A minibinder against a Vibrio DUF2218 protein

We start from a 74-residue minibinder with three helices, the second of which lies across its target, a DUF2218 domain-containing protein from an unclassified Vibrio. All the structures and effects on binding here are computed predictions, not laboratory measurements.

The target sequence: MKSYTYIQSEHVEKYLVTLCRHFARKVPATWDDLSGKVEFPMGTTSFSLDQENKRLNIECNGKHPIALIAQQRILNKHMDMFSRRETIVLKWKFRWNSLFTQNK

The starting binder: PRRDYYDDDDEDYRAYLRRHGLRADDAWDREWRLLLEAKDALDRLEHDPSPAARREVRRVFRRLLRSDGFVVVA

Predicted complex (target, then binder):
Amino acid sequence: MKSYTYIQSEHVEKYLVTLCRHFARKVPATWDDLSGKVEFPMGTTSFSLDQENKRLNIECNGKHPIALIAQQRILNKHMDMFSRRETIVLKWKFRWNSLFTQNK
Amino acid sequence: PRRDYYDDDDEDYRAYLRRHGLRADDAWDREWRLLLEAKDALDRLEHDPSPAARREVRRVFRRLLRSDGFVVVA
């Protein structure tokens, strides 16, 4: 079960590093110049950078909708803190196929 | 620990907390505690899908949707 969003900004390289570095204070996190992975207790969030389009793709993974919503909440709050000079609103989308397959 | 030096914008961080009605010393600990409550509730549900475990998941779900000093955007 997955949910997705992205950040469109001139500062996406900084957001990748800043988010992963900050989360690493509390949970296992790894990153490089183009990607990141954060292991939250209830699921894994992955980051991938599309430098050409100035976009940071974000994917949350979990076994239950609440696991996705918990990851989304803490990501929303961290983006609100780090994007003080620009307006960034994360719009999350769920992977419906996984929901239909497991829980129809 | 070295990450504290990269997050040394303490006045900006404090302004953010004040703007959202959060206390400086415990703001993120509260958010992380809620996240851990979500994990515990899901682990209980997975281990024992009882009425009590389902009630706990609903309780945590309602807290995850609250905007306690935060703006939750759709």
């Amino acid at each position: 079960m997955k949910s997705y969003t992205y950040i469109q900004s001139e500062h996406v390289e900084k957001y990748l590093v800043t988010l992963c570095r900050h989360f690493a204070r509390k949970v296992p996190a790894t990153w490089d110049d183009l990607s990141g992975k954060v292991e939250f207790p209830m699921g894994t969030t992955s980051f991938s950078l599309d430098q050409e389009n100035k976009r940071l793709n974000i994917e949350c993974n979990g076994k239950h909708p609440i696991a996705l919503i918990a990851q989304q909440r803490i990501l929303n709050k961290h983006m609100d803190m780090f994007s003080r000079r620009e307006t960034i609103v994360l719009k999350w989308k769920f992977r419906w196929n996984s929901l239909f397959t497991q829980n129809k | 620990p070295r990450r504290d030096y990269y997050d040394d914008d303490d006045e900006d961080y404090r302004a953010y907390l004040r703007r959202h009605g959060l206390r400086a010393d415990d703001a993120w600990d509260r958010e992380w505690r809620l996240l851990l409550e979500a994990k515990d509730a899901l682990d209980r549900l997975e281990h024992d899908p009882s009425p009590a475990a389902r009630r706990e998941v609903r309780r945590v779900f309602r807290r995850l949707l609250r905007s306690d000093g935060f703006v939750v955007v759709a």

On the binder's second helix, Trp32 rests against the target's Phe23, Lys26, Val27, Phe40 and Ile74, and Leu35 against its Pro41, Met42 and Ile74. The third helix covers the target's Ile66, Ile69 and Ala70, and several salt bridges surround these nonpolar contacts. Each variant is made from the baseline, the best design so far, and compared with it.

We begin with Glu31Asp/Lys39Arg. The binder's Glu31 forms salt bridges with the target's Arg73 and Lys77, while Lys39 leans on the target's Pro41 and Met42. This variant is inferior by the score. Asp31 keeps only the bridge to Arg73, and Arg39 loses Met42. Both charges are preserved, so reach and shape probably matter here.

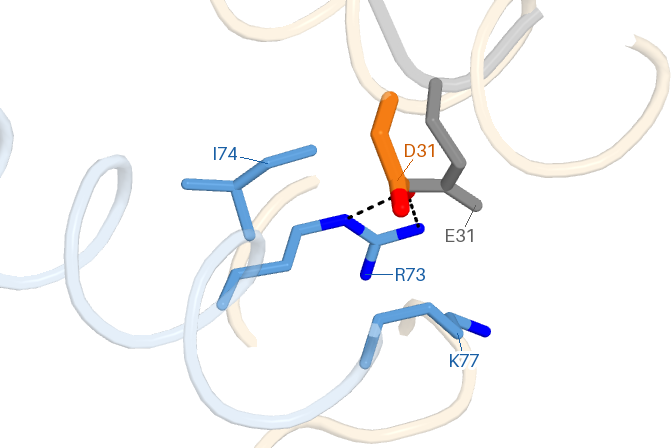
Glu31Asp beside the target's Arg73, Ile74 and Lys77, with the old side chain gray, the new one orange and target residues blue. Throughout, dashed lines are the polar contacts of just the one model drawn; the text goes by what most predictions agree on, which may be fewer bonds.

Next is Tyr16Val/Arg19Ile/Leu42Phe. Tyr16 touches the target's Met81, Arg19 has no stable partner, and Leu42 sits against the target's His64, Ile66 and Ala67. The result is far inferior, with no reliably predicted binding position. A phenyl ring may crowd the site at 42, although two beta-branched residues could also unsettle the first helix.

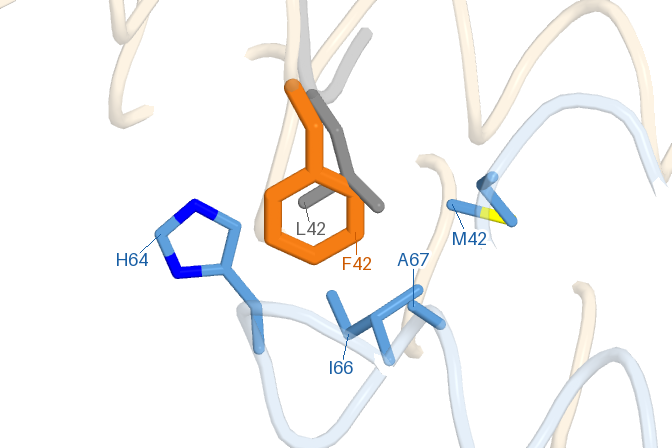
Leu42Phe with the target's Met42, His64, Ile66 and Ala67.

Glu31Trp/Phe70Asp replaces the glutamate that pairs with the target's Arg73 and Lys77, along with a loop phenylalanine that makes no lasting contact. By the score it is far inferior, and its placement is uncertain. Tryptophan cannot form those salt bridges, a plausible cost, though the loop substitution may contribute.

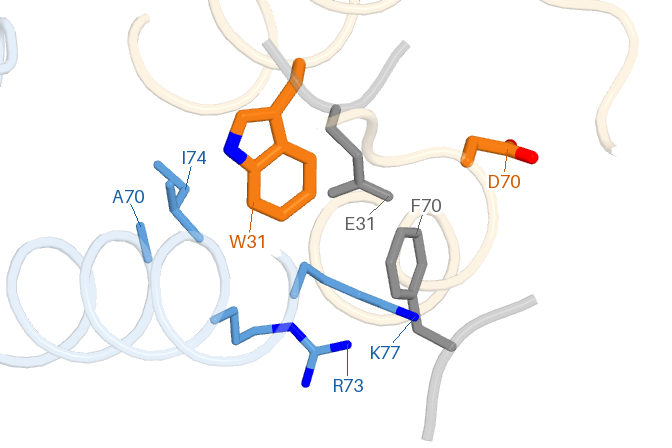
Glu31Trp and Phe70Asp near the target's Ala70, Arg73, Ile74 and Lys77.

Now consider Asp12Ala/Trp28Glu. Asp12 pairs with the target's Arg84, and Trp28 lies against the target's Lys77, His78 and Met81. The variant is superior by the score and becomes the baseline. Ala12 has no steady partner, while Glu28 hydrogen-bonds to the target's His22 and His78. The binder shifts, giving up contacts that include Tyr16 with the target's Met81 and the bridge from Glu31 to the target's Lys77. A carboxylate may suit this pair of histidines better than a bulky ring, but neither substitution is tested alone.

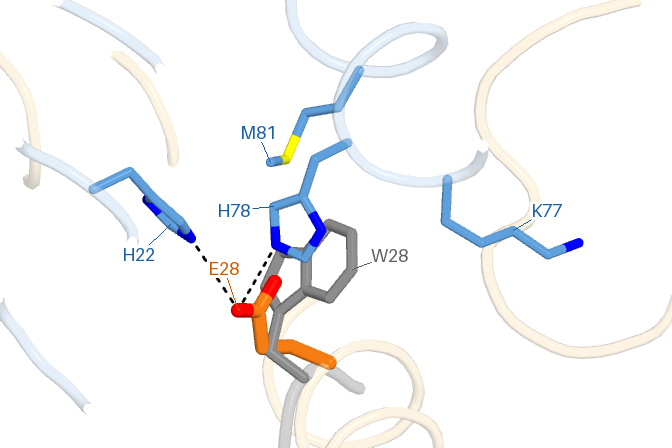
Trp28Glu among the target's His22, Lys77, His78 and Met81.

On this new baseline we try Asp9Glu/Leu64Ile/Ala74Asn. Of the three old residues, only Leu64 engages the target, resting on Ile69 and Ala70 and hydrogen-bonding through backbone to Arg73. The score rates this variant inferior. Ile64 keeps those contacts and also presses on Arg73, while the other two stay clear. The contacts do not explain the drop, though isoleucine's branching may fit the helix less well.

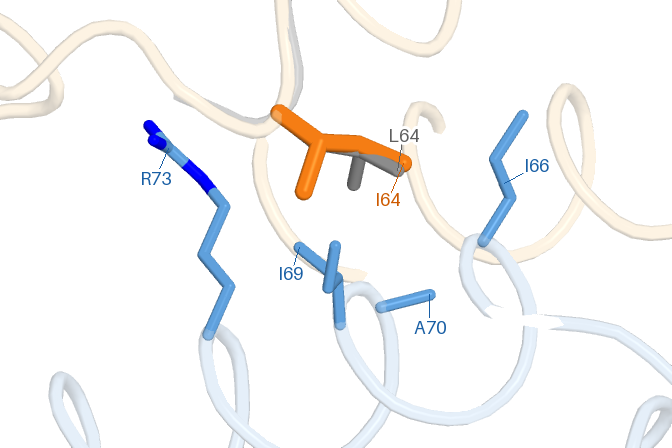
Leu64Ile with the target's Ile66, Ile69, Ala70 and Arg73.

Asp9Glu/Tyr13Ile/Arg23Thr changes three residues that have no regular hold on the target in this baseline. It comes out about level. The binder shifts, and Glu9 gains a salt bridge to the target's Arg21 and a hydrogen bond to its His22 backbone, while Ile13 grazes the surface. New contacts, then, need not improve predicted binding.

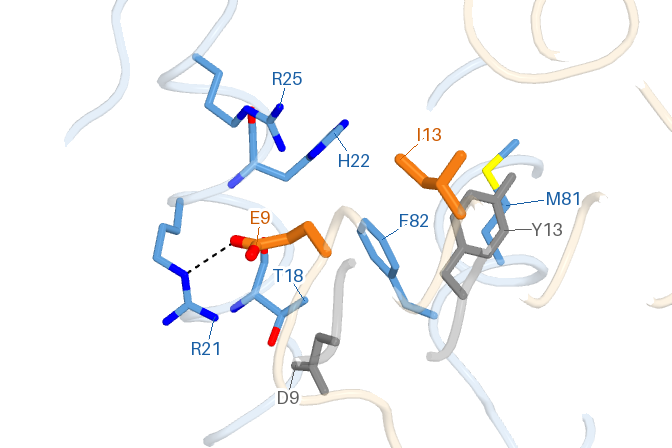
Asp9Glu and Tyr13Ile near the target's Arg21, His22, Met81 and Phe82, with the old binder overlaid on the new pose.

In Tyr6Asp/Leu64Ile/Val73Asn, the leucine over the target's Ile69 and Ala70 changes along with two residues lacking stable contacts. This is inferior by the score. Ile64 sits much as it did before, and the binder's Leu35 loses the target's Ile74. Two setbacks sharing Ile64 suggest a preference for leucine, without proving it.

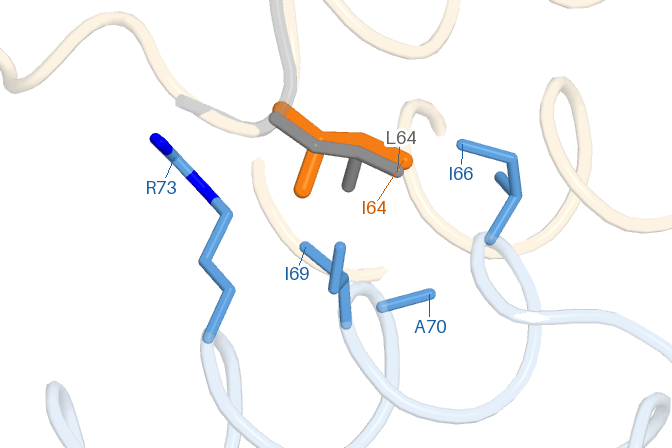
Leu64Ile against the target's Ile66, Ile69, Ala70 and Arg73.

Asp29Gly/Val73Asp alters an aspartate that just brushes the target's Lys26 and a loop valine with no steady partner. The variant proves far inferior. Neither new residue holds the target, and as the binder moves, Glu28 loses the target's His78 and Asp68 loses the target's Arg73 and Lys77. Glycine may loosen the second helix just beside Glu28.

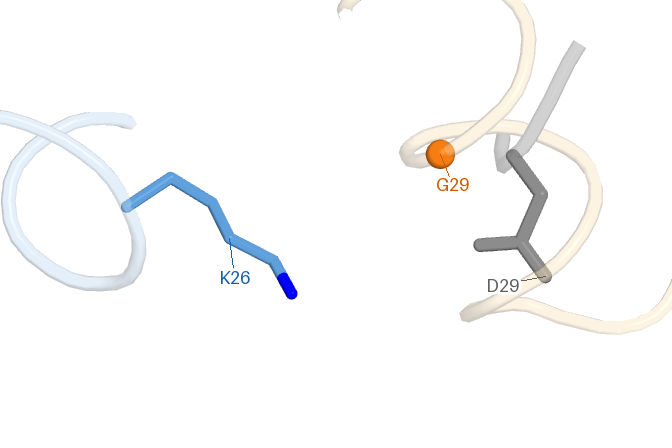
Asp29Gly next to the target's Lys26.

We turn to Asp9Glu/Glu46Ile. Asp9 has no fixed partner, and Glu46 lightly touches the target's Lys63. The outcome is inferior by the score. Glu9 reaches the target's His22, Arg25 and Phe82, but Ile46 finds nothing, and the shift brings the binder's Arg2 near the target's Arg85. That repulsion, or the loss of an acid near Lys63, may outweigh the gains.

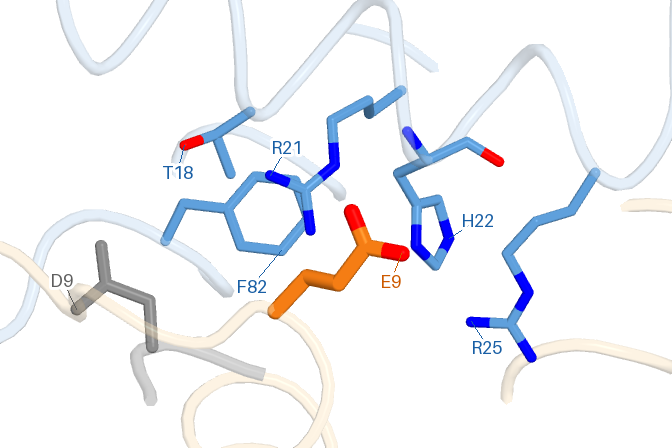
Asp9Glu near the target's His22, Arg25 and Phe82, with the old binder overlaid on the new pose.

Arg2Lys/Leu64Met swaps an unengaged arginine and, again, the leucine on the target's Ile69 and Ala70. By the score, it is inferior. Met64 spreads onto the target's Ile66 and Arg73 as well, but the binder's Arg66 and Asp68 lose their backbone hydrogen bonds to the target. The longer side chain may displace the loop that follows it.

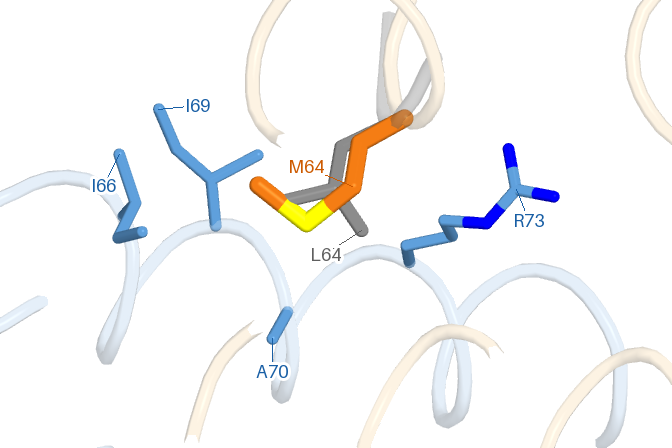
Leu64Met with the target's Ile66, Ile69, Ala70 and Arg73.

Val72Lys/Val73Glu changes the binder's tail, where Val72 skims the target's Met81 and Val73 has no lasting contact. The score is essentially unchanged. Neither new residue engages the target, so these positions seem able to carry charge. That also casts suspicion on the glycine in Asp29Gly/Val73Asp.

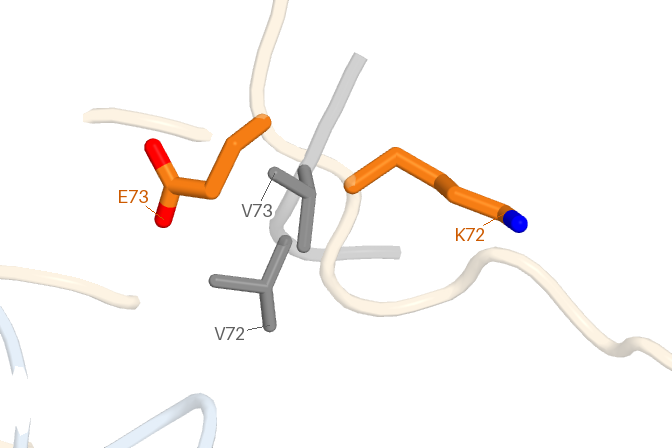
Val72Lys and Val73Glu, with the old binder overlaid on the new pose and no target residue near enough to draw.

With Leu64Pro/Arg66His, both old residues make backbone hydrogen bonds to the target's Arg73, and Leu64 also covers its Ile69 and Ala70. This variant is far inferior, with no dependable pose. Proline lacks an amide hydrogen and distorts helices, making it the likelier cause.

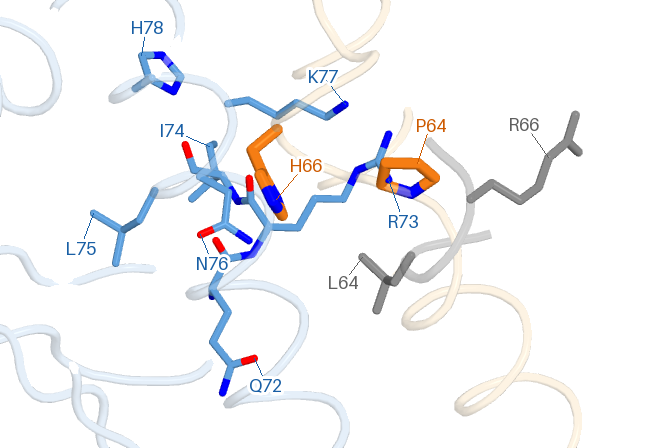
Leu64Pro and Arg66His near the target's Arg73 and Lys77, with the variant overlaid on the earlier design's pose.

Then comes Ala38Ile/Arg66Phe. Ala38 only grazes the target's Met42, Ile66 and Ala70, and Arg66 has its backbone bond to the target's Arg73. The pair is inferior by the score. Ile38 gains no firmer contact, Phe66 loses that bond, and Glu28 loses its hydrogen bonds to both target histidines. Added bulk at either position may push the binder out of register.

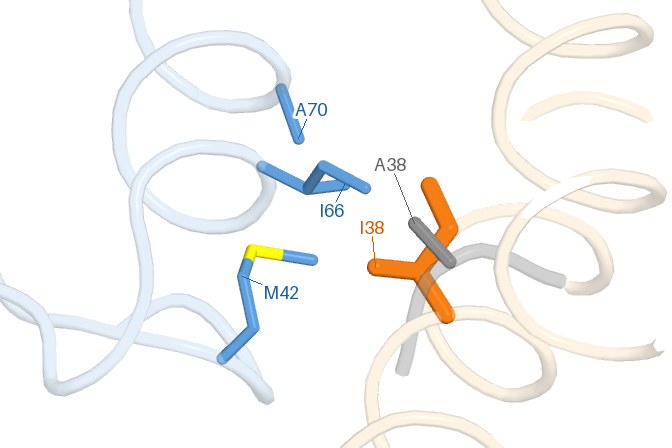
Ala38Ile facing the target's Met42, Ile66 and Ala70.

Phe61Tyr/Arg66Lys changes the ring lying on the target's Ile66 and Ile69, and the arginine bonded to its Arg73. The score puts it on a par with the baseline. Both new residues keep the old contacts, as we might expect from such similar side chains.

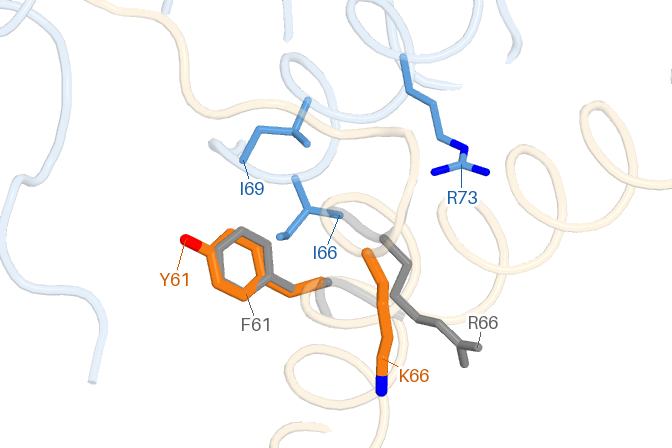
Phe61Tyr and Arg66Lys with the target's Ile66, Ile69 and Arg73.

In Asp10Glu/Leu35Tyr, Asp10 has no stable partner, whereas Leu35 nestles among the target's Pro41, Met42 and Ile74. The variant is far inferior by the score, and the binder cannot be placed with confidence. Tyrosine is probably too large and polar for that spot.

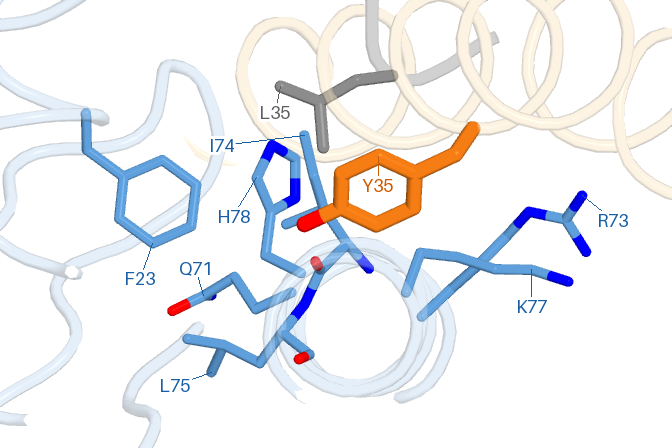
Leu35Tyr near the target's Phe23, Arg73 and Ile74, with the variant overlaid on the earlier design's pose.

Leu35Tyr/Asp68Glu changes the same leucine together with Asp68, which has a salt bridge to the target's Arg73 and a backbone hydrogen bond to its Lys77. The result is again far inferior, without a reliable pose. The same collapse with different companions points to Tyr35, and tells us little about Glu68.

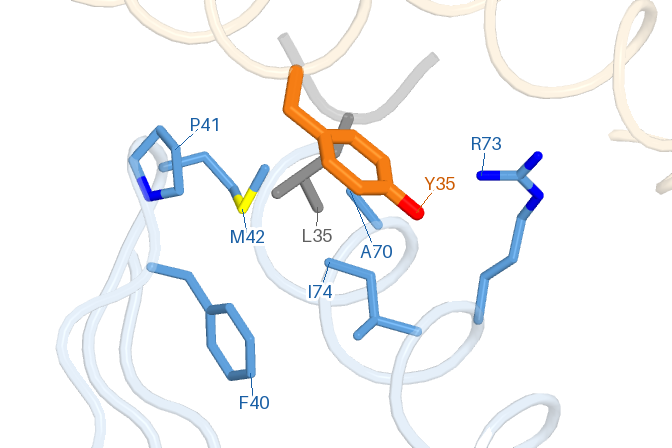
Leu35Tyr among the target's Phe40, Pro41, Met42 and Ile74.

Now take Tyr16Ser/Phe61Arg/Ala74Asn. Phe61 rests on the target's Ile66 and Ile69, and the other two have no steady contact. This variant is superior by the score and becomes the baseline. Arg61 keeps only Ile66, while Ser16 and Asn74 stay clear. As the binder shifts, its Leu35, Val57 and Leu65 gain the target's Phe40, Ile66 and Ile69, respectively, although Asp68 loses its bonds. Removing the ring may let the helices settle more snugly, but the three substitutions cannot be separated.

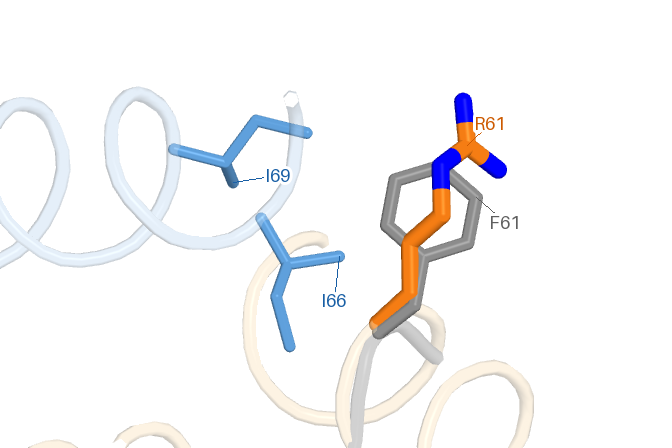
Phe61Arg beside the target's Ile66 and Ile69.

That design is the best overall. It carries Asp12Ala/Tyr16Ser/Trp28Glu/Phe61Arg/Ala74Asn, is superior to the start by the score, and has a confidently predicted interface.

Its sequence: PRRDYYDDDDEAYRASLRRHGLRADDAEDREWRLLLEAKDALDRLEHDPSPAARREVRRVRRRLLRSDGFVVVN

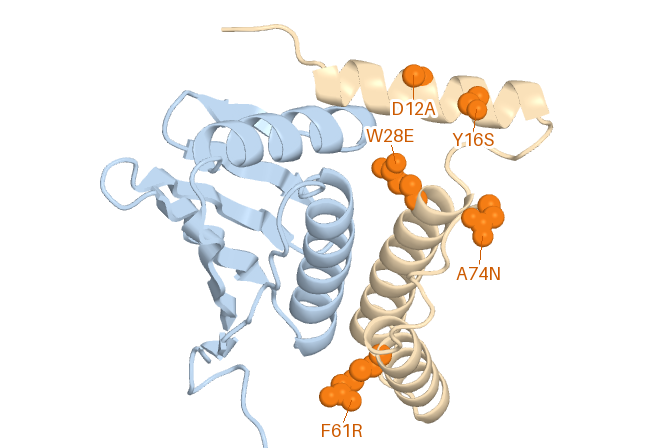
The final complex, with the target pale blue, the binder pale orange and the side chains that differ from the start as orange spheres.

So what does this target want? The predictions favor a nonpolar center on the binder's second helix: Trp32, never varied here, against the target's Phe23, Val27, Phe40 and Ile74, with leucines at 35 and 42 and the long side chain of Lys39 over the target's Pro41 and Met42. Beside that center they favor glutamates, Glu28 for the target's His22 and His78, and Glu31 for its Arg73. On the third helix, the binder's Val57, Leu64 and Leu65 cover the target's Ile66 and Ile69, position 61 need not be aromatic, and positions 64 and 66 make backbone hydrogen bonds to the target's Arg73.

The clearest thing to avoid is tyrosine at binder position 35. With less certainty, since substitutions came in groups, the predictions also disfavor added bulk at 38 and 42, replacing Glu31 or Leu64, and glycine or proline in the contacting helices. Extra contacts from the first helix bring no consistent predicted gain.